User: The target is the signal transduction histidine kinase dimerisation/phosphoacceptor domain-containing protein from Luteolibacter yonseiensis.

Target sequence: MSTLENTDGEPLPWKEIIGKAAHDMRTPLSCMRTTVEVLRMLASSEQDTRMIEILEKQIDSLAAQVNDLVNDPRAYLPGGSRSRH

Starting minibinder: MEEEEEGETEEEILYHFLRKLKPQMRKIYRALISFIKPRAESSPSAGEAVKEILEALEEKLREL

Here is the predicted structure of the unmutated complex.
Amino acid sequence: MSTLENTDGEPLPWKEIIGKAAHDMRTPLSCMRTTVEVLRMLASSEQDTRMIEILEKQIDSLAAQVNDLVNDPRAYLPGGSRSRH
Amino acid sequence: MEEEEEGETEEEILYHFLRKLKPQMRKIYRALISFIKPRAESSPSAGEAVKEILEALEEKLREL
């Protein structure tokens, strides 16, 4: 029985696959950042401002994780994680 | 000659990455929605633009 794998005989280059995934995640991150700017205009208290700062840090952390995938994809493998950093 | 496991490694990397990343994104989107919703209700003059933002957030959450 044949596998449903392919027609080209070659898989897509893994760097292209990783890069596409990273690009697709950056779109929703941009939406989050735009929304944060709107929340700043709506903020009416110190509590609002603190919540916005927390959200910004979480968004920045996600963006850093996307960059880490591009720069060091093997860190996401169970057997290869922690080899560096 | 025996390097065929590399293709499965790529799929494994993306699987672990997305499993970790998408729940974090969903959590942030839900927090943004919870923040903006009450403010849309308390400001009638700005409510239409904020409703459009809220709808966009909900659509992005569904896509994740």

Advisor: All structures and binding outcomes here are computed predictions, and none comes from an assay.

User: Binder I13, in the first helix, rests against target P73 and L77. What does I13R do?

Advisor: The mutant is predicted to bind much worse than its parent, the starting design, and has no reliable pose. A long, charged arginine probably suits this nonpolar patch poorly.

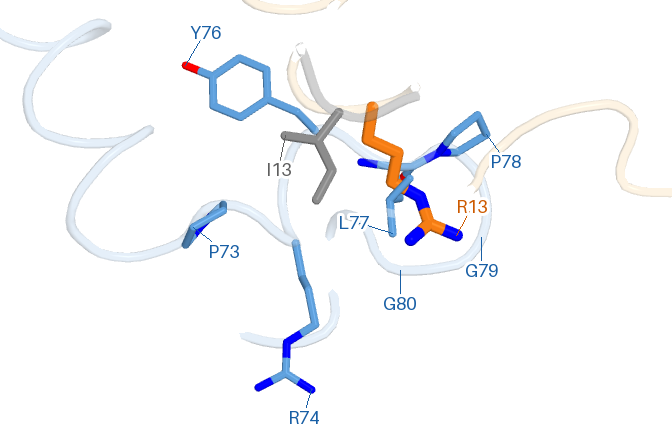
I13R near target P73 and L77, overlaid on the parent's pose, with the old side chain gray, the new one orange and target residues blue. Each close-up shows one of several predicted models, with close polar atoms joined by dashes; the text goes by what most predictions agree on, which may be fewer bonds.

User: What about E10R, I13S, L32I and F35R together? E10 touches target W14, L32 meets target M32 and T35, and F35 covers target L39, D48, M51 and I52.

Advisor: Predicted binding is greatly reduced, and the placement is uncertain. Polar replacements at 13 and 35 may weaken both ends of the helix, though no single mutation can be blamed.

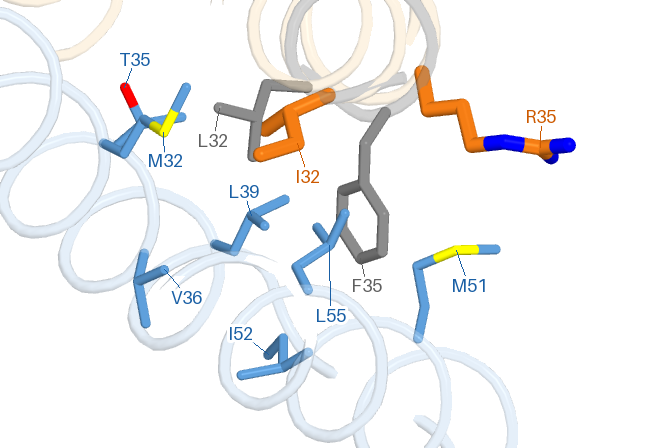
L32I and F35R near target M32, T35, L39 and M51.

User: And I13R with E5D and K60H? E5 is in a loop without steady target contact, and K60, in the second helix, grazes target T27 and C31.

Advisor: This one is predicted to bind worse. R13 lies against target L77 and P78 instead of P73, H60 meets target C31, and D5 stays free. Binder L57 gains target C31, while binder M25 loses target L29. Arginine is again the likely cost, but the contacts don't explain the milder drop.

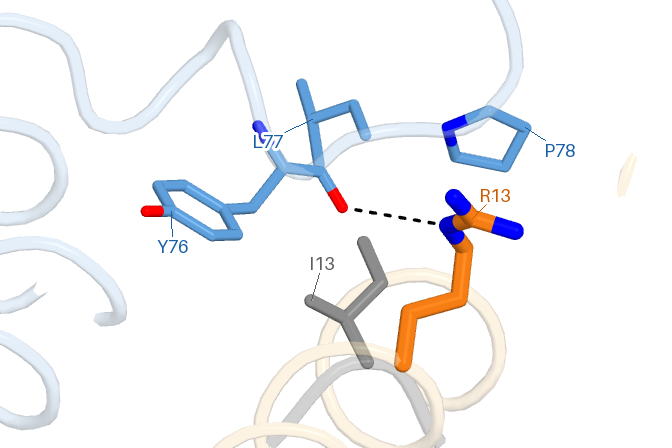
I13R near target Y76, L77 and P78, with the parent overlaid on the new pose.

User: How do I13F, Q24H and A31H fare? Q24 touches target L62 and hydrogen-bonds to target Q65, while A31 brushes target L55.

Advisor: The mutant is predicted to bind far worse, with no trustworthy pose. The rings at 13 and 31 may be too bulky, but their effects cannot be separated.

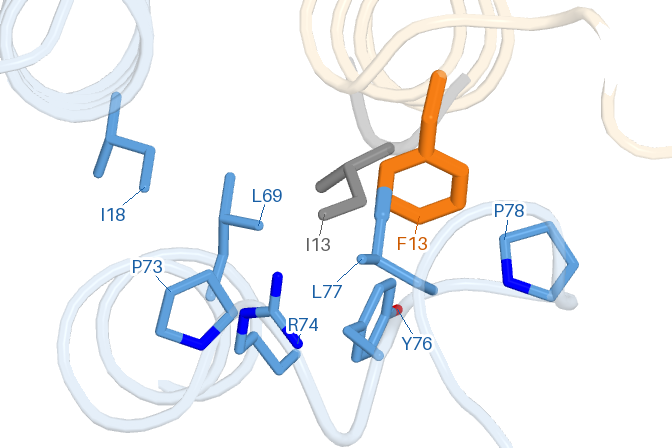
I13F near target L69, P73, Y76 and L77.

User: Binder M25, midway along the first helix, sits among target M25, P28, L29, M32 and L62. What happens with M25D?

Advisor: Predicted binding is sharply reduced, and no dependable pose emerges. Aspartate would bury a charge among nonpolar side chains, probably losing both packing and its favorable contact with water.

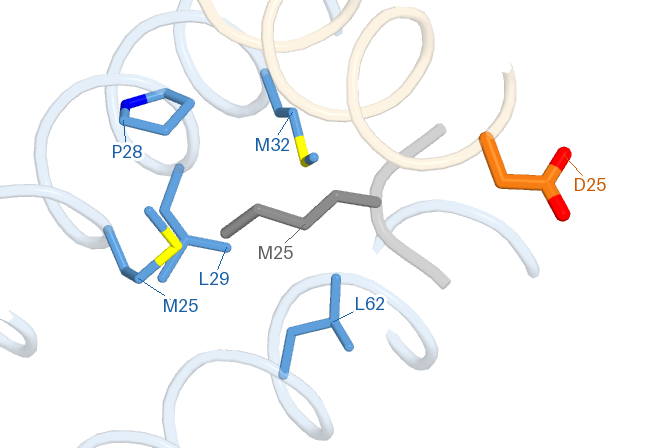
M25D near target M25, P28, L29, M32 and L62, overlaid on the parent's pose.

User: E10 lies against target W14 at the start of that helix. What about E10P alone?

Advisor: It is predicted to bind better and becomes the parent. P10 touches target W14 and I17, and binder I13 also reaches W14, although binder M25 loses target M25. Proline is well tolerated in a helix's first turn, and its nonpolar ring probably fits this patch better than glutamate.

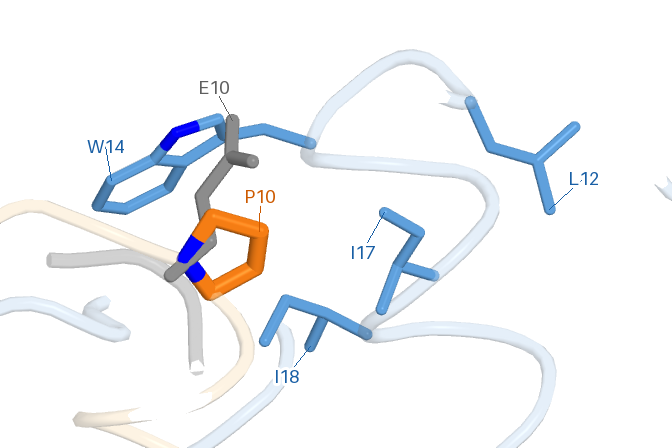
E10P near target W14, I17 and I18.

User: L32 nestles against target M32 and T35. What does L32W do?

Advisor: The mutant is predicted to bind much worse. W32 keeps those neighbors and adds target L55, but binder I28 loses target I59 and binder R39 loses target L42. The large ring may wedge the surfaces apart.

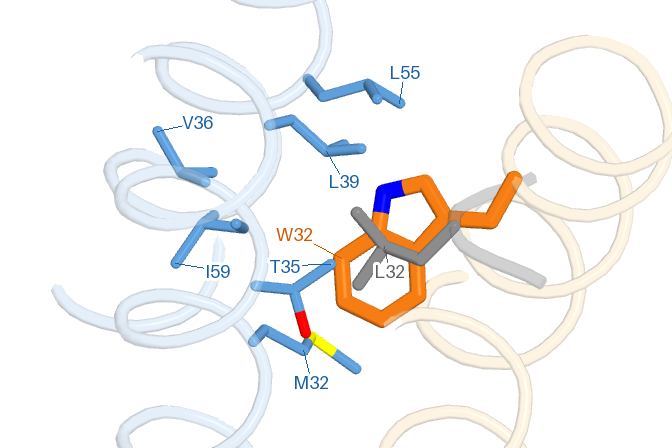
L32W near target M32, T35, L55 and I59.

User: Take F17M, L21E, Q24P and L57E. F17 contacts target Q65, V66, L69 and Y76; L21, target M25, L62 and Q65; Q24, target L62 and Q65; and L57, target T35.

Advisor: Predicted binding is greatly reduced, leaving the pose in doubt. A mid-helix proline disrupts backbone hydrogen bonding, and E21 brings charge to a largely nonpolar site. Either could contribute.

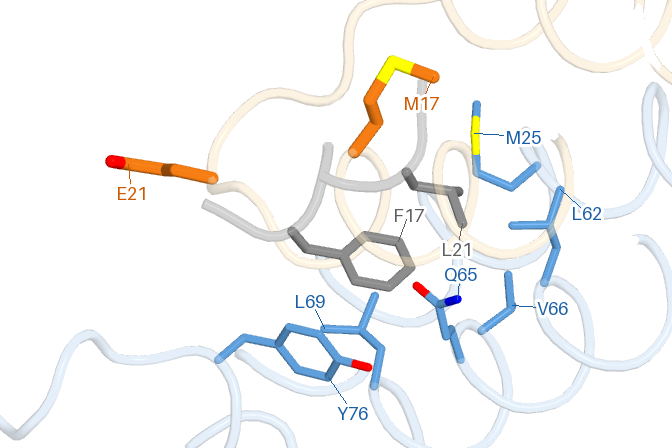
F17M and L21E near target L62, Q65, V66 and Y76, overlaid on the parent's pose.

User: What of H16L, M25N, I28V and I36K? H16 touches target P78 and I36 target L39. Binder M25 fills its nonpolar pocket, and I28 meets target M32, Q58, I59 and L62.

Advisor: This mutant is predicted to bind far worse and cannot be placed reliably. A polar residue at 25 is a plausible cause, as with aspartate, though shortening I28 or charging position 36 may also matter.

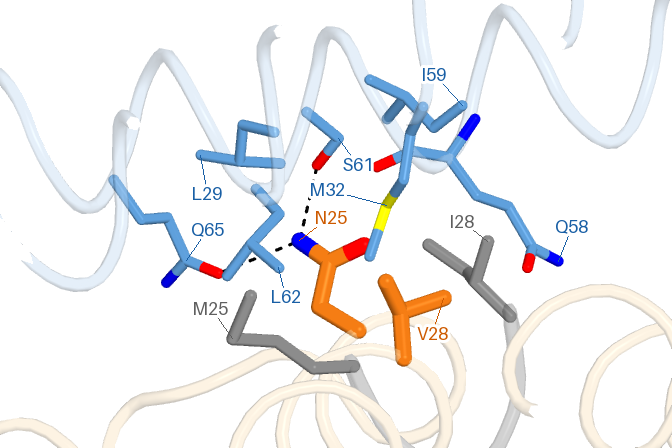
I28V and M25N near target L29, M32, I59 and L62.

User: And P10K, L14Y and F35Y? P10 touches target W14 and I17, L14 target I18 and A21, and F35 target L39, D48 and M51.

Advisor: Predicted binding is much reduced. K10 adds target P13, and Y14 and Y35 hydrogen-bond to target D24 and D48, respectively. However, binder F17, L21 and R39 lose target Q65, L62 and L42, respectively. The new bonds apparently cannot offset disturbed packing or the loss of proline.

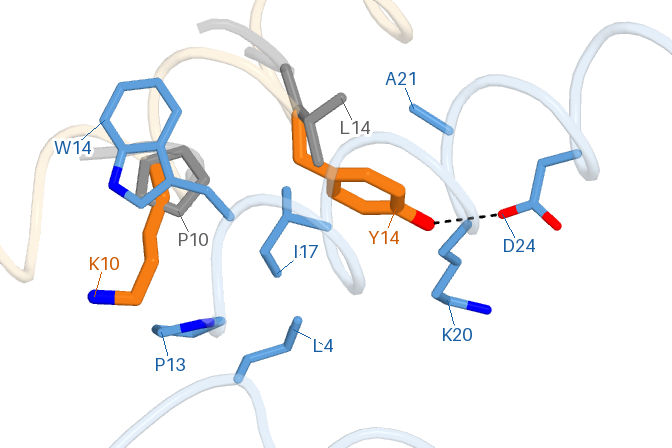
L14Y and P10K near target P13, W14, I17, A21 and D24.

User: Binder M25 contacts target P28, L29, M32 and L62 in this parent. How does M25L compare?

Advisor: It is predicted to bind worse. L25 keeps target M32 and L62 but misses P28 and L29. Nonpolar character alone seems insufficient, and methionine's longer, flexible chain probably fills the pocket better.

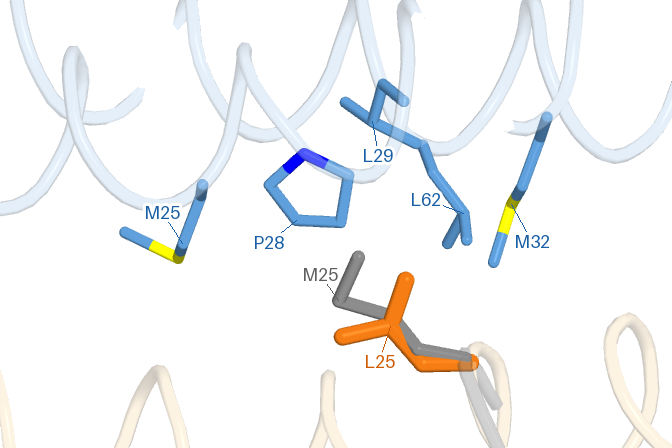
M25L near target P28, L29, M32 and L62.

User: Consider I13V, L14A, R19M and Q24N. I13 touches target W14, P73 and L77, L14 target I18 and A21, and Q24 target L62 and Q65. R19 has no steady partner.

Advisor: Predicted binding is essentially unchanged, so the parent stays. V13 retains its neighbors and adds target I18, A14 and N24 only skim the target, and M19 stays free. New contacts from binder K22 and M25 to target M25 may compensate. The hydrogen bond to target Q65 appears dispensable.

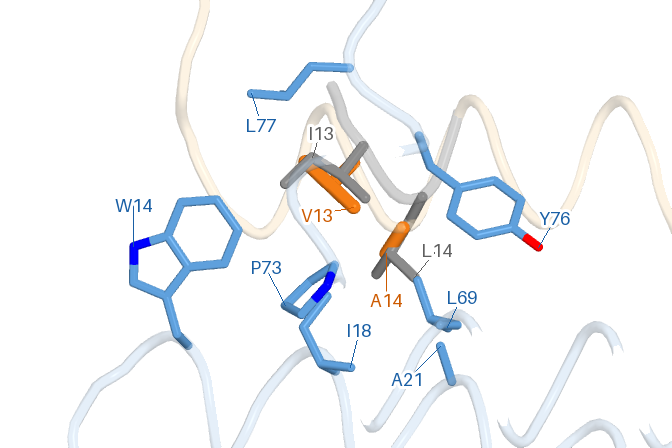
I13V and L14A near target W14, I18, A21, P73 and L77.

User: What about E6Q, L21S and K60N? Loop residue E6 makes no lasting contact, L21 meets target M25, L62 and Q65, and K60 grazes target T27.

Advisor: The mutant is predicted to bind about as well, and the parent is kept. Q6 remains free, S21 hardly reaches leucine's partners, and N60 brushes target P28 and C31. Leucine may have been contributing little at 21.

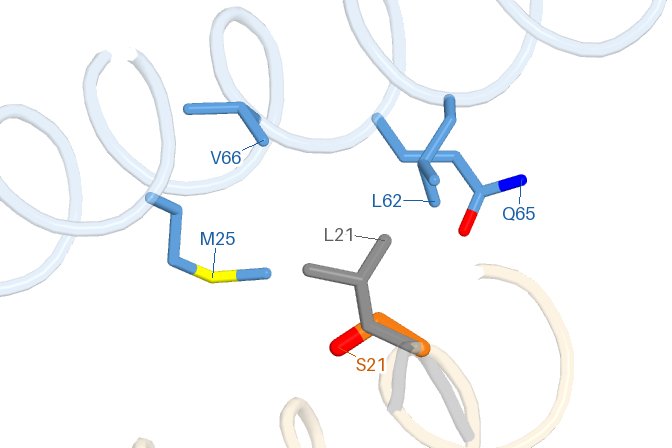
L21S near target M25, L62, Q65 and V66.

User: How about F17Y, M25K and I28W? F17 lies by target V66, L69 and Y76, while binder M25 and I28 share target M32 and L62.

Advisor: Predicted binding is severely reduced, with no credible pose. Charge at 25 fits the earlier pattern, though crowding at 28 or a buried hydroxyl at 17 could contribute.

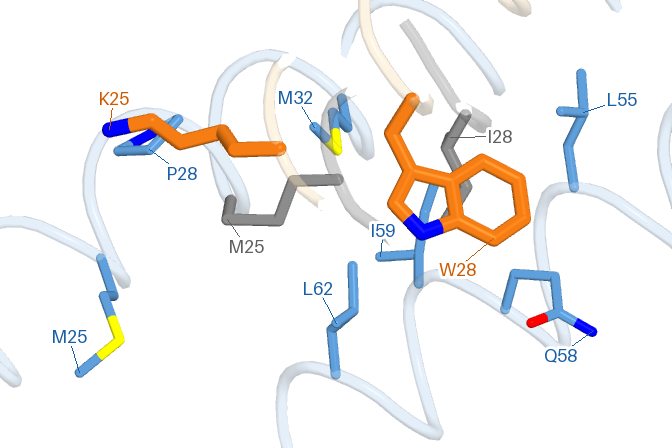
I28W and M25K near target P28, M32, I59 and L62.

User: What do E11F, Y29F and F35L do? E11 grazes target I17. Y29 touches target P28 and M32, hydrogen-bonding to the P28 backbone. F35 contacts target L39, D48 and M51.

Advisor: Predicted binding is improved, and all three mutations enter the parent. F11 settles against target I17, F29 keeps its packing without the hydrogen bond, and L35 retains target L39 and M51. Binder R39 gains a hydrogen bond to the target L42 backbone, while Q24 loses its bond to target Q65. Better nonpolar fit may explain the gain, but no mutation is isolated.

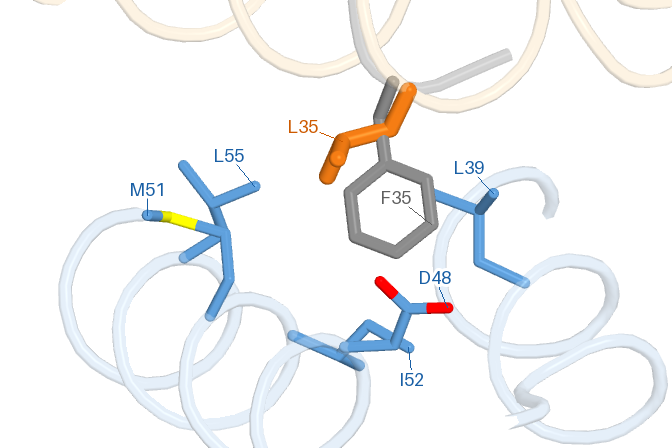
F35L near target L39, D48 and M51.

User: A46 sits in the loop between the binder's helices, without steady target contact. What does A46N do?

Advisor: It is predicted to bind much worse, and its pose is uncertain. The contacts offer no explanation.

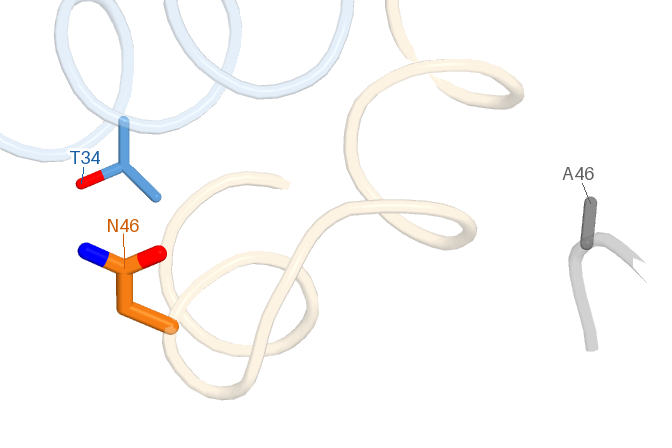
A46N with target T34, overlaid on the parent's pose.

User: And E12D, K20R, L21W and Q24K? E12 touches target L77 and P78, K20 has no steady partner, L21 meets target M25, L62 and Q65, and Q24 touches target L62.

Advisor: This mutant is predicted to bind better and becomes the parent. W21 spans target M25, L29, L62 and V66 and hydrogen-bonds to the L62 backbone. R20 bonds to the target S83 backbone, K24 keeps target L62, and D12 loses contact. Tryptophan may fill space that leucine and serine leave unused, although the credit belongs to the set.

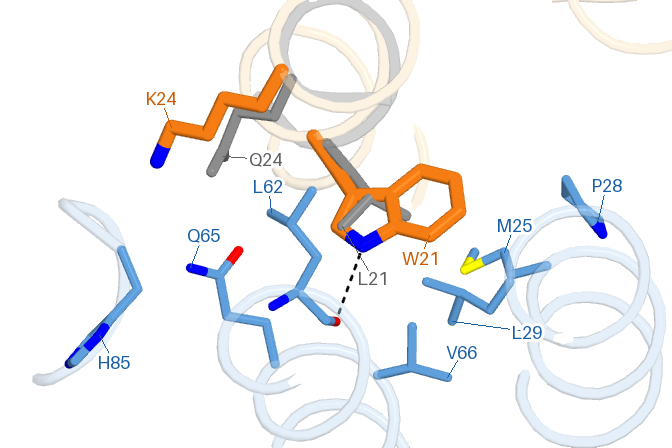
L21W and Q24K near target M25, L29, L62 and V66.

User: K60 now rests on target C31. What about K60H alone?

Advisor: Predicted binding is about the same, so lysine stays. H60 touches target T27, P28 and C31, while binder R39 loses its hydrogen bond to target L42. These changes may cancel, or this position may matter little.

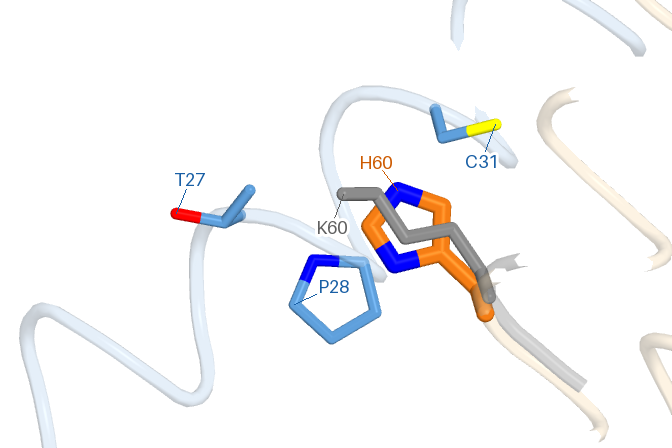
K60H near target T27, P28 and C31.

User: What happens with F11M, L18R and L57H? F11 touches target L4 and I17, L18 target M25, and L57 target T35.

Advisor: The mutant is predicted to bind far worse. M11 and R18 lack steady contacts, while H57 hydrogen-bonds to the backbone of target C31 and M32. Binder I53 loses target T35, and R20 and R39 lose their bonds to the target backbone. The lost packing probably outweighs histidine's new bonds.

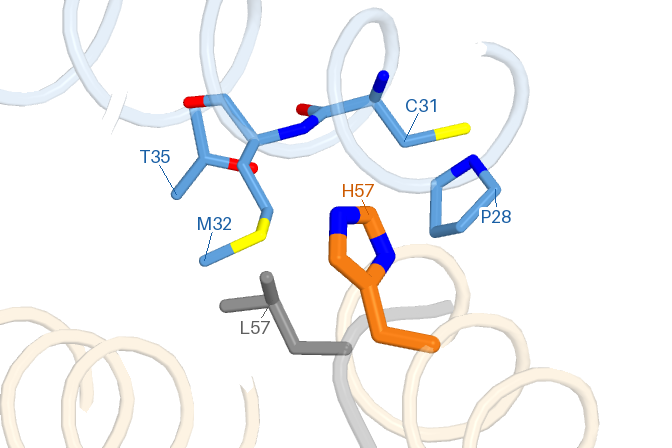
L57H near target C31, M32 and T35.

User: Which design is best overall?

Advisor: The parent carrying E10P, E11F, E12D, K20R, L21W, Q24K, Y29F and F35L. It is predicted to bind far better than the start, with a confidently modelled interface.

Final sequence: MEEEEEGETPFDILYHFLRRWKPKMRKIFRALISLIKPRAESSPSAGEAVKEILEALEEKLREL

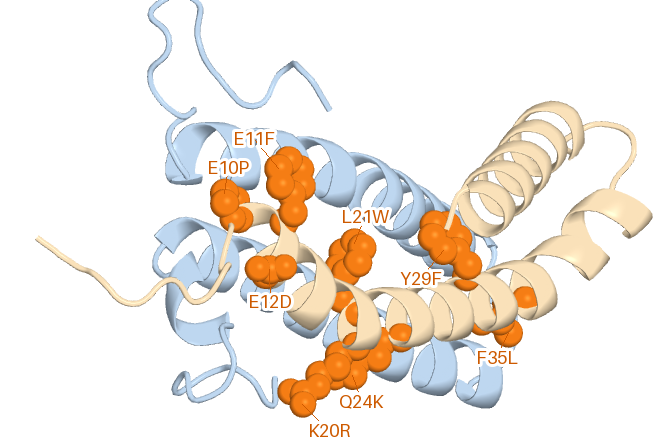
The final complex, with the target pale blue, the binder pale orange and side chains that differ from the start as orange spheres.

User: What does this target want from a binder?

Advisor: The predictions favor a long, nonpolar helix face. At its center, they favor binder methionine at 25, reaching target P28, L29, M32 and L62, and leucine over tryptophan at 32. Position 10 suits proline, and 13 suits isoleucine or valine beside target P73 and L77. Binder F17 and I28 pack broadly, though neither is tested alone.

F11, W21, F29 and L35 are favored within combinations. At the edges, binder R20 bonds to the target backbone, R39 forms a salt bridge with target D48, and I53 and L57 cover target T35. Position 60 appears tolerant.

The predictions argue against arginine at 13, polar or charged residues at 25, bulk at 32, asparagine at 46, and trading nonpolar packing for extra hydrogen bonds.